Edits to a minibinder against a bacterial FMN reductase-like protein

The binder covers a patch of loops and short helical stretches on a bacterial NADPH-dependent FMN reductase-like domain-containing protein. The patch combines a run of glycines, a histidine and charged side chains of both signs. Every structure and effect described here is computed, not measured: each outcome rests on how a model rates the interface it predicts.

Target sequence: MTTRILMICGSLRAGSTNEAALRTALEVLPPGAAGELYAGLGDLPHFNPDDDRDPLHPAVAALRAAIGAADALLFCTPEYAGALPGSFKNLLDWTIGGGEMHERPVAWINVASPAAPTGGGDAHASLRKVLGYASAGIVEKACARIPVTRRDVGPDGLVHDPAIRARIADAVTALVASR

Starting binder, 71 residues: MSEAERIRRKIERLYRKAERGAKRGAKPDKRTGFSPNFLVRRLARILEVIAEDPEKLQSPNTQKFLQWLLQ

Here is the predicted structure of the unmutated complex.
């Protein structure tokens, strides 16, 4: 049985350190696990509760299907203006009415640079609250604070620093083990 | 029948009631605000979770939702 991890980057920004961390996470998954980087963040319609009914917008249906097929979710999000990015919060809004998040193992990796004003703390406090409303199964041991700067990202878009890679591997291993 | 089995059967009945309401376009419940579509999806997931691991019926998230729904 292969454990499937859906990885969701909260940034639309090209070359995001958050994306680099998740792409690195895909490479360091333990044996018996496979991952997928969610590609649809920019395709989601603005959340309107009036639209949360059948038939769903195709992008929303695809999001919910991907979550339902995943054994666990791994988030990596920047902090914009002291909060979650608007596009990422919009994705999370669509998960509330779906039910697929209920008791689904979830974790995050906070890669905010050491220079970030709250170290990504405000965004991740908000993420925790939202995941609570979604009734997700937060895997505390898999949640990690792993600073990554743009200098840490190689030309291939991956993090190669062995210490950073080891910490990412520990986080995804803990998430897989929670299954 | 055990208490867990009684609760599971109640969840199943609520699921079927919500499913019928969703098919006929019933409005959200005035007390809870829950729409039939929301209830169908959440209760279906809860049933899936407890079928895989019956101890998850006692999880804080499941119990919190059930207490809210049944008040």
């Amino acid at each position: 049985m292969t454990t499937r991890i859906l990885m969701i980057c909260g940034s639309l920004r090209a070359g995001s350190t958050n994306e680099a961390a998740l792409r690195t996470a895909l490479e360091v998954l333990p044996p018996g696990a496979a991952g997928e980087l969610y590609a649809g963040l920019g395709d989601l319609p603005h959340f309107n509760p009036d639209d949360d009914r059948d038939p769903l917008h195709p992008a929303v249906a695809a999001l919910r299907a991907a979550i339902g097929a995943a054994d666990a979710l791994l988030f990596c999000t920047p902090e914009y203006a002291g909060a979650l990015p608007g596009s990422f919060k919009n994705l999370l809004d669509w998960t509330i009415g779906g039910g697929e998040m209920h008791e689904r193992p979830v974790a995050w990796i906070n890669v905010a640079s050491p220079a970030a004003p709250t170290g990504g703390g405000d965004a991740h406090a908000s993420l925790r609250k939202v995941l609570g409303y979604a009734s997700a199964g937060i895997v505390e041991k898999a949640c990690a604070r792993i600073p990554v700067t743009r200098r840490d990202v190689g030309p291939d878009g991956l993090v190669h620093d062995p210490a950073i890679r080891a910490r990412i591997a520990d986080a995804v291993t803990a998430l897989v083990a929670s299954r | 029948m055990s208490e867990a089995e009684r609760i599971r059967r109640k969840i199943e009945r609520l699921y079927r009631k919500a499913e019928r309401g969703a098919k006929r376009g019933a409005k959200p419940d005035k007390r809870t605000g829950f729409s039939p579509n929301f209830l169908v999806r959440r209760l279906a997931r809860i049933l899936e979770v407890i079928a895989e691991d019956p101890e998850k019926l006692q999880s804080p998230n499941t119990q919190k939702f059930l207490q809210w729904l049944l008040q």

At the outset, the binder's second helix lies across target G97, G98, G99 and H102, reaching D52 on one side and E103 on the other. Its fourth helix meets target H102, S135 and A136. Edits always refer to binder residues, and each mutant is made from the running best, initially the starting design.

1. R41→L, R42→Y and I46→Y together make the design far less likely to bind, by the model. All three lie in the second helix. Originally R41 forms a salt bridge with target D52 and rests on G98, R42 touches target H102 and hydrogen-bonds to S135, and I46 also leans on H102. The mutant cannot be placed reliably, so its contacts are unknown. It gives up two positive charges and adds two bulky rings, and any of these changes could be responsible.

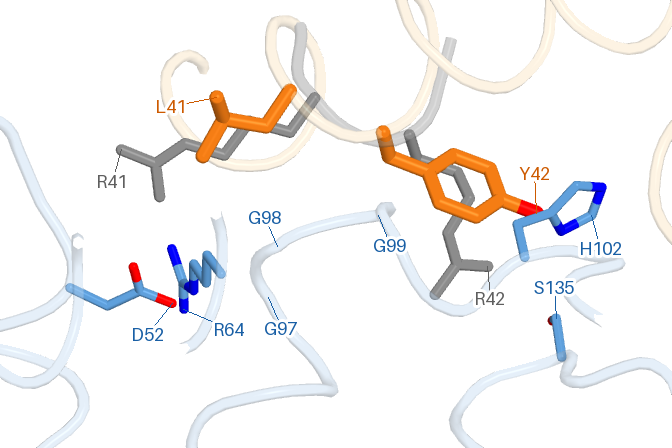
R41→L and R42→Y overlaid on the starting pose near target D52, G98, H102 and S135, with old side chains in gray, new ones in orange and target residues in blue. These views use one predicted model apiece and draw its polar contacts as dashes; only those that persist from model to model count as bonds in the text.

2. R45→Y is predicted to be strongly deleterious. In the second helix, R45 lies along target G99 and H102 and hydrogen-bonds to the H102 backbone, despite the like charge of target R104 nearby. Tyrosine removes that possible repulsion, yet the model finds no dependable arrangement for the complex. Arginine's reach and hydrogen bonding probably outweigh the electrostatic cost.

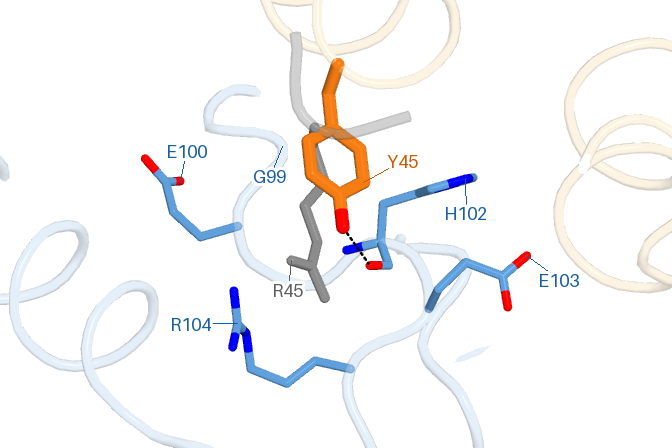
R45→Y beside target G99, H102, E103 and R104.

3. With F38→V, the model finds the design much more likely to bind. The phenylalanine, in the second helix, sits against target G97, whereas valine touches both G97 and D52. Elsewhere, binder F34 gains a contact with target I96, binder V49 reaches target H102, and binder R42 trades its contact with H102 for a hydrogen bond to the backbone of target Y133. Glycine has no side chain to pack around, so a compact residue may let the helix settle better against this stretch. The mutant becomes the running best.

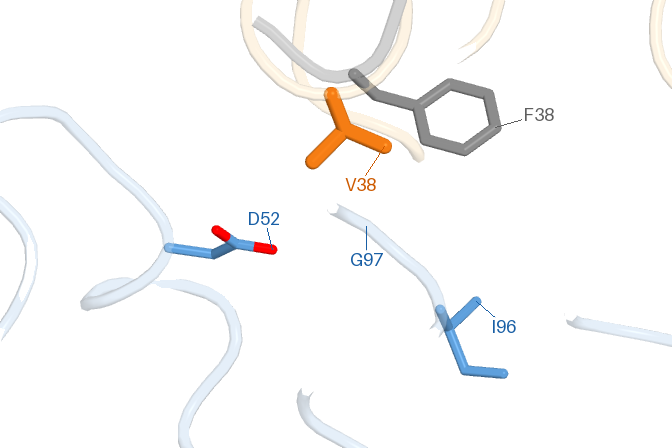
F38→V with target D52, I96 and G97.

4. The pair R45→T and S59→A is predicted to be highly deleterious. Threonine is probably too short to make the bond from R45 to the backbone of target H102. Alanine lacks the hydroxyl through which S59, in a loop, bonds to target E103. No trustworthy complex emerges, and the two losses cannot be weighed separately.

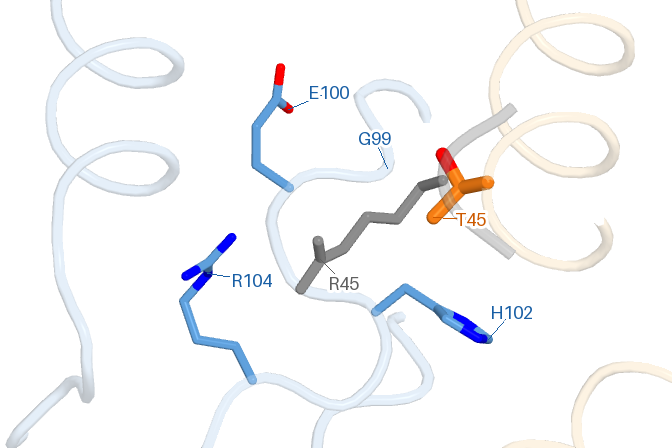
R45→T near target G99, H102 and R104.

5. Combining V49→Q with S59→R leaves the design far less likely to bind, by the model. In the running best, V49 of the second helix nestles against target H102 and E103, while S59 hydrogen-bonds to E103. Arginine could in principle pair with that glutamate, but the mutant's placement is uncertain. Two longer side chains may crowd a spot that accommodates small ones.

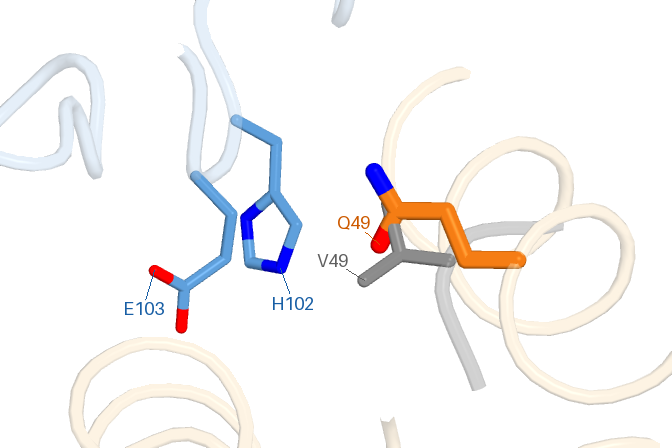
V49→Q next to target H102 and E103.

6. For F34→Y, V38→F and V49→I, the predicted effect is strongly deleterious. Before the edits, the loop residue F34 touches target I96, V38 touches target D52 and G97, and V49 touches target H102 and E103. Each replacement is larger, and the model no longer settles on a binding mode. Undoing the favorable edit at position 38 probably contributes. However, the starting design has a defined interface with F38, so the other edits may add to the damage.

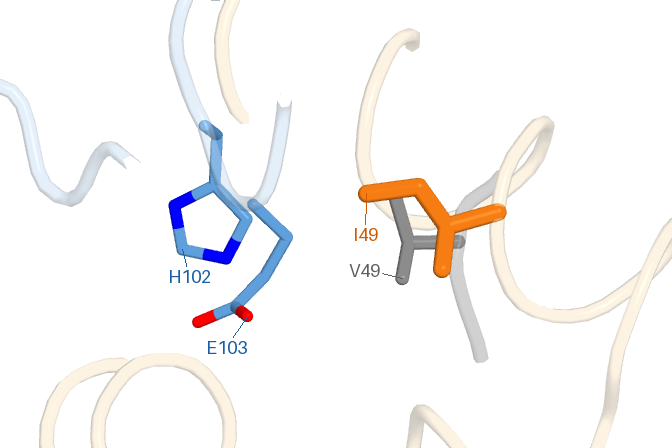
V49→I alongside target H102 and E103.

7. A mutant carrying F34→W, R45→L and K56→R is much less likely to bind, according to the model. The edits affect the contact of F34 with target I96, the bond from R45 to the backbone of target H102, and a salt bridge from K56, in the third helix, to target E103. Arginine preserves the charge at position 56, but leucine has no side-chain donor to offer at 45. That makes R45→L the likeliest cause, although without a credible structure this remains an inference.

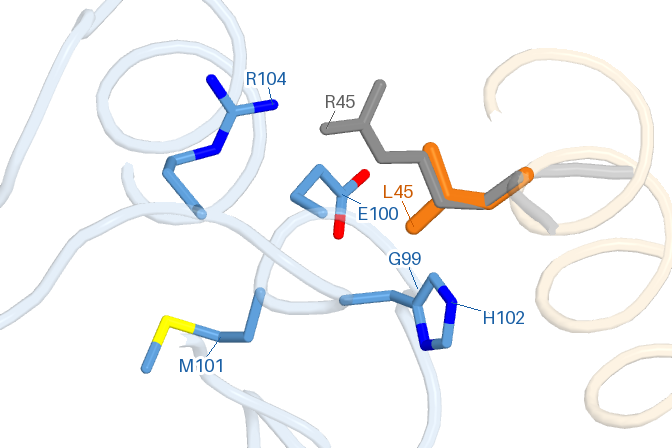
R45→L superimposed on the running best's pose, near target G99, H102 and R104.

8. F34→I, V38→Y and N61→H are jointly predicted to be deleterious. Isoleucine loses the contact with target I96, and tyrosine keeps target G97 but not D52. In the fourth helix, N61 hydrogen-bonds to target E103 and the backbones of S135 and A136; of these bonds, histidine retains only the last. Binder R42 also shifts toward target H102, losing its backbone bonds to I96 and Y133, and binder V49 parts from H102. The interface survives a ring at position 38, but with a thinner hydrogen-bond network that cannot be blamed on one edit.

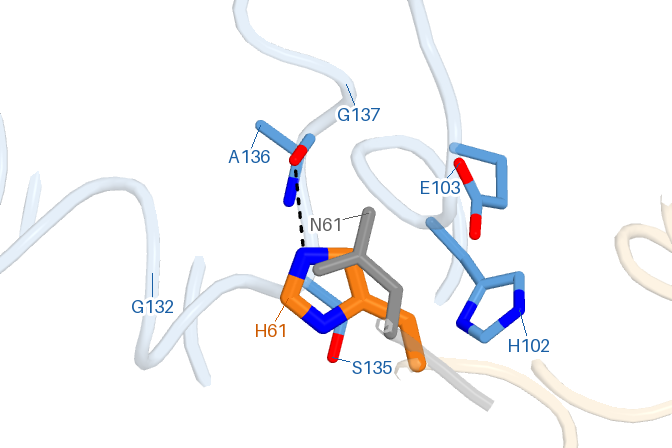
N61→H among target E103, S135, A136 and G137.

9. Making F34→L and T62→V gives a design that the model rates far less likely to bind. Leucine offers a smaller hydrophobic surface where F34 meets target I96. Valine resembles threonine in shape but lacks the hydroxyl that lets T62, in the fourth helix, bond to target H102. The mutant has no well-defined position on the target. Since the previous mutant keeps its pose without the I96 contact, the missing hydroxyl is the stronger suspect.

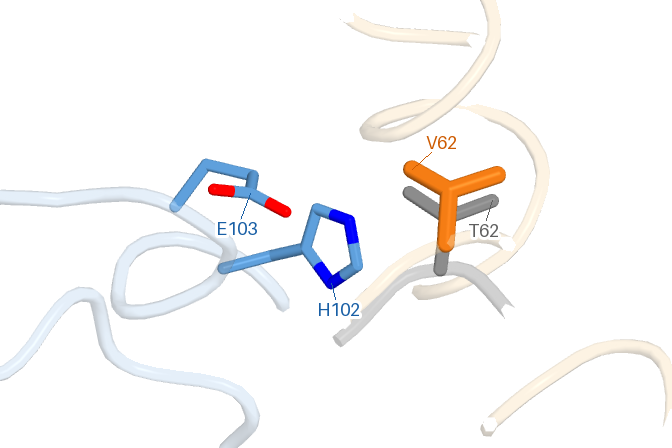
T62→V facing target H102 and E103.

10. The prediction for R45→K with K56→D is severely deleterious. Lysine keeps the charge of R45 but not the broad guanidinium group, which may be needed along target G99 and H102. Aspartate replaces the positive partner of target E103 with a like charge. The resulting complex is too uncertain to interpret, and because repulsion at E103 could suffice, it does not show whether lysine alone would serve at 45.

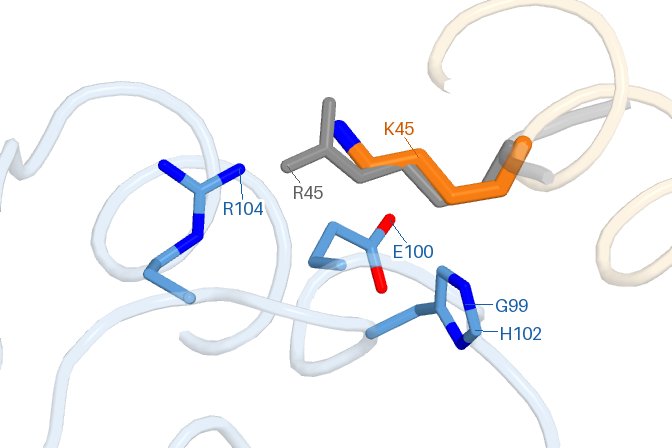
R45→K laid over the running best's pose, with target G99, H102 and R104.

11. R45→Y together with S59→K is also far less likely to bind, by the model. The edits remove the arginine that bonds to the backbone of target H102 and the serine that bonds to target E103, and no convincing pose remains. Tyrosine at 45 is already predicted to be damaging by itself in the starting design. A lysine near E103 does not compensate, though its own effect is unresolved.

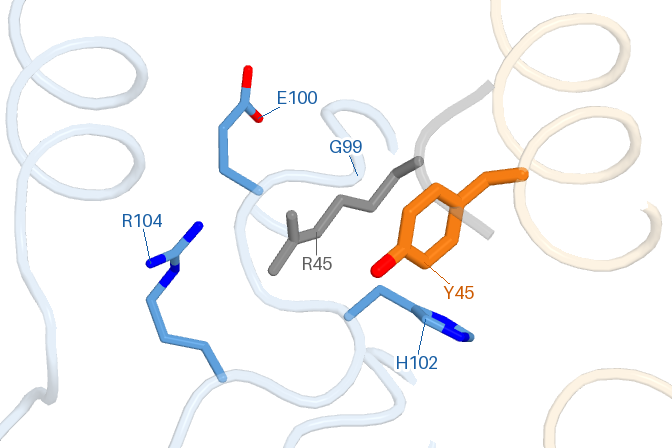
R45→Y in the vicinity of target G99, E100, H102 and R104.

12. Three edits in the second helix, N37→S, R41→M and R45→N, are predicted to be strongly deleterious as a set. N37 only grazes target R53 and seems to have little to lose. R41, by contrast, pairs with target D52 and bonds to the G97 backbone, neither of which methionine can reproduce. Asparagine is polar but much shorter than the R45 that reaches the backbone of target H102. Losing the two arginines plausibly explains why the model cannot position this mutant with confidence.

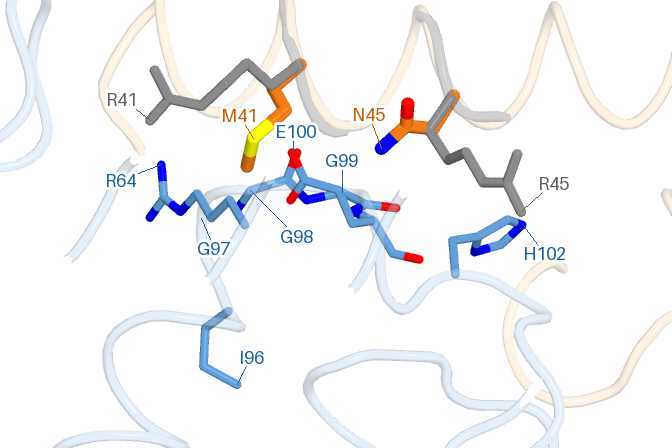
R41→M and R45→N mapped onto the running best's pose, near target R64, G97, G98, G99 and H102.

13. On its own, N61→H makes the design less likely to bind, by the model. Histidine still touches target E103 and S135, now lies against A136 and G137 as well, and keeps the bond to the A136 backbone. It loses asparagine's hydrogen bonds to E103 and the S135 backbone. Wider contact apparently does not replace the well-placed bonds of an amide, and this edit may account for much of the decline in mutant 8.

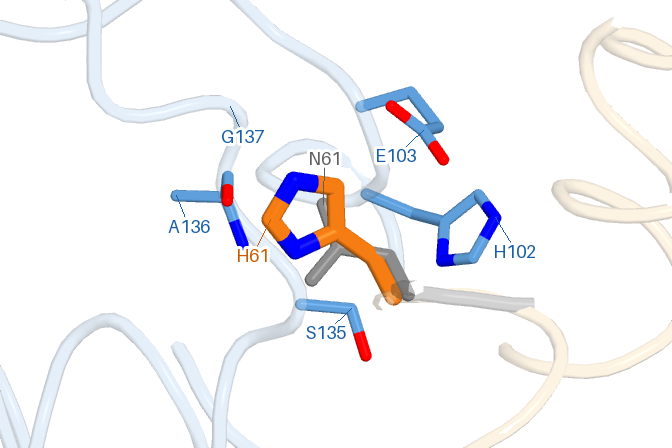
N61→H against target E103, S135, A136 and G137.

14. R42→E is predicted to carry a large deleterious effect. From the second helix, R42 hydrogen-bonds to target S135 and the backbones of I96 and Y133. Arginine can donate to several backbone carbonyls at once, whereas a charged glutamate can only accept hydrogen bonds. The modelled complex becomes unreliable, which suggests that R42 anchors the helix by bridging these two stretches of the target.

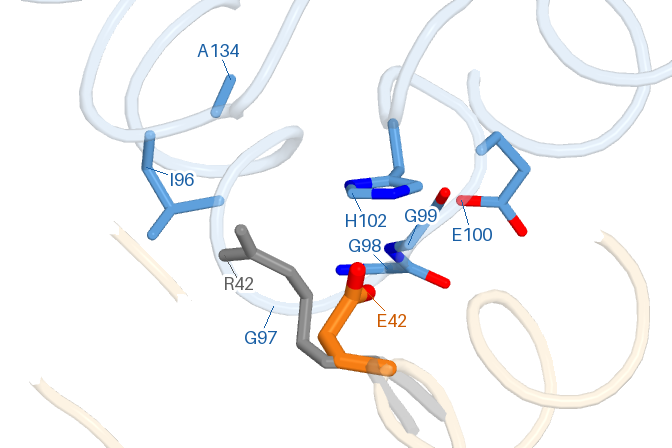
R42→E overlaid on the running best's pose, near target I96, G97, H102 and A134.

15. The model finds N37→L with L69→I more likely to bind. Where asparagine merely brushes target R53, leucine rests against both R53 and D54. Even charged residues have nonpolar carbons near the backbone that a leucine can cover. Position 69, in the fourth helix, makes no persistent target contact with either residue. The visible gain is thus at 37, although an indirect contribution from 69 cannot be excluded. Both edits enter the running best.

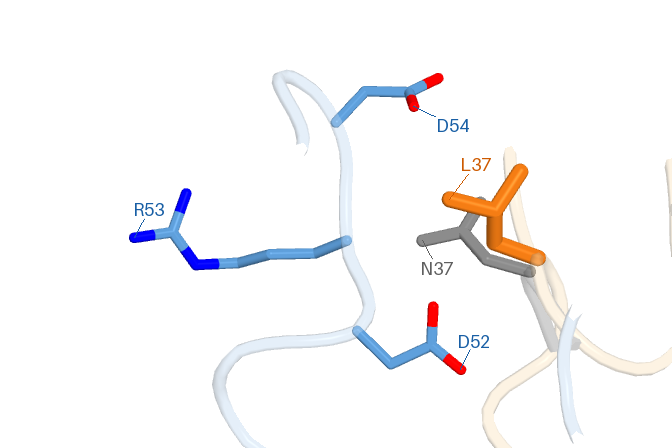
N37→L beside target D52, R53 and D54.

16. A22→V, I46→V and P60→E are predicted to be beneficial in combination. Position 22 in the first helix and position 60 in the fourth have no lasting contact with the target before or after. The smaller V46 keeps isoleucine's contact with target H102, and binder R41 newly touches target L56. Slightly better seating or a change within the binder's fold is possible, but the contacts do not single out a cause. All three edits are carried forward.

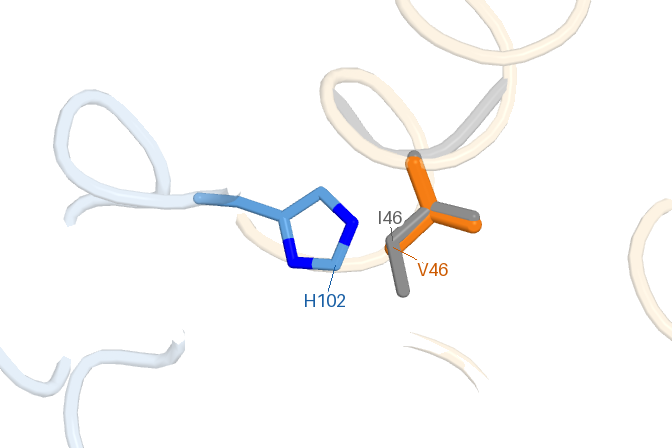
I46→V next to target H102.

17. Under R41→E, the design is far less likely to bind, by the model. In the running best, R41 forms salt bridges with target D52 and D54 and lies against L56 and G98, with target R64 close by. Glutamate might be attracted to R64, but it would also face two aspartates, and the prediction yields no secure pose. The acidic pair appears to decide which charge suits this position.

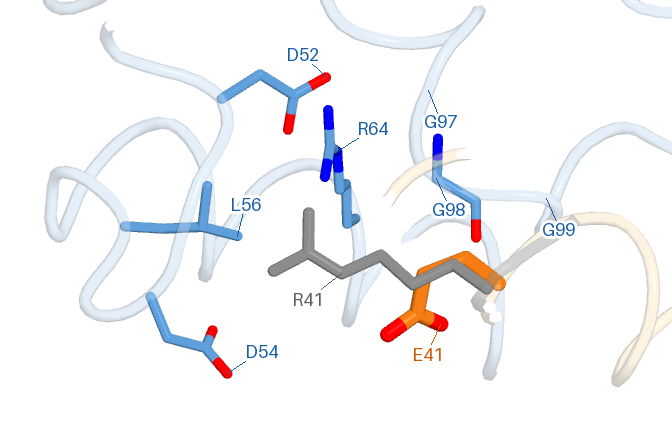
R41→E amid target D52, D54, L56, R64 and G98.

18. F34→W is predicted to be essentially neutral. Tryptophan does not maintain phenylalanine's contact with target I96, and binder R41 loses touch with target L56, so neither contact seems critical. This supports the view that the other edits drive the loss in mutant 7, although the background differs. The running best retains F34.

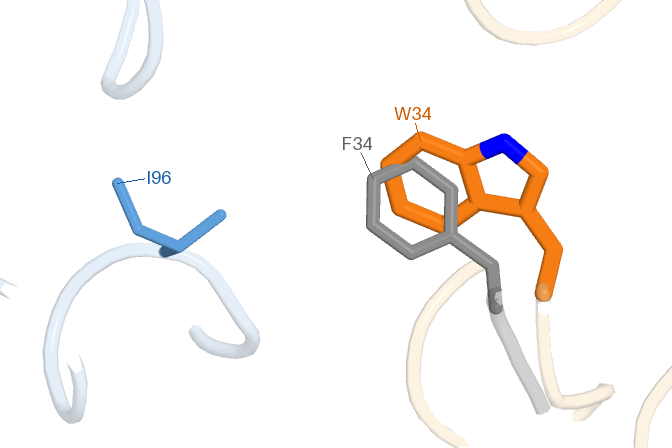
F34→W near target I96.

The best design overall is mutant 16, which differs from the start by A22→V, N37→L, F38→V, I46→V, P60→E and L69→I. It is far more likely to bind than the starting design, by the model, and its interface is predicted with confidence.

Final binder: MSEAERIRRKIERLYRKAERGVKRGAKPDKRTGFSPLVLVRRLARVLEVIAEDPEKLQSENTQKFLQWILQ

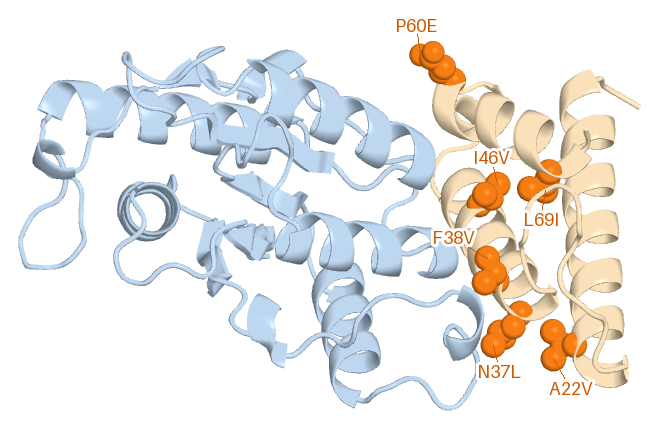
The whole final complex, with the target in pale blue, the binder in pale orange and the side chains that differ from the start as orange spheres.

For this target, the predictions favor three arginines on the binder's second helix. R41 pairs with target D52 and D54, R42 bonds to target S135 and the backbones of I96 and Y133, and R45 follows target G99 to the H102 backbone. They also favor a compact valine at binder position 38, over target G97, and an asparagine at 61 that links target E103 to the backbones of S135 and A136.

Support for the remaining preferences comes from combined edits and is less certain. The predictions favor leucine at binder position 37 against target R53 and D54, and small hydrophobic residues at 46 and 49 beside target H102. They also favor keeping binder K56 and S59 as partners for target E103, and the hydroxyl of binder T62 for target H102. Binder position 34 tolerates either phenylalanine or tryptophan, and binder W68, which rests against target Y133, is untested. The changes to avoid, by the model, are acidic residues at binder positions 41 or 42, replacement of R45, a return to phenylalanine at 38, and trading the hydrogen bonds at 61 for bulk.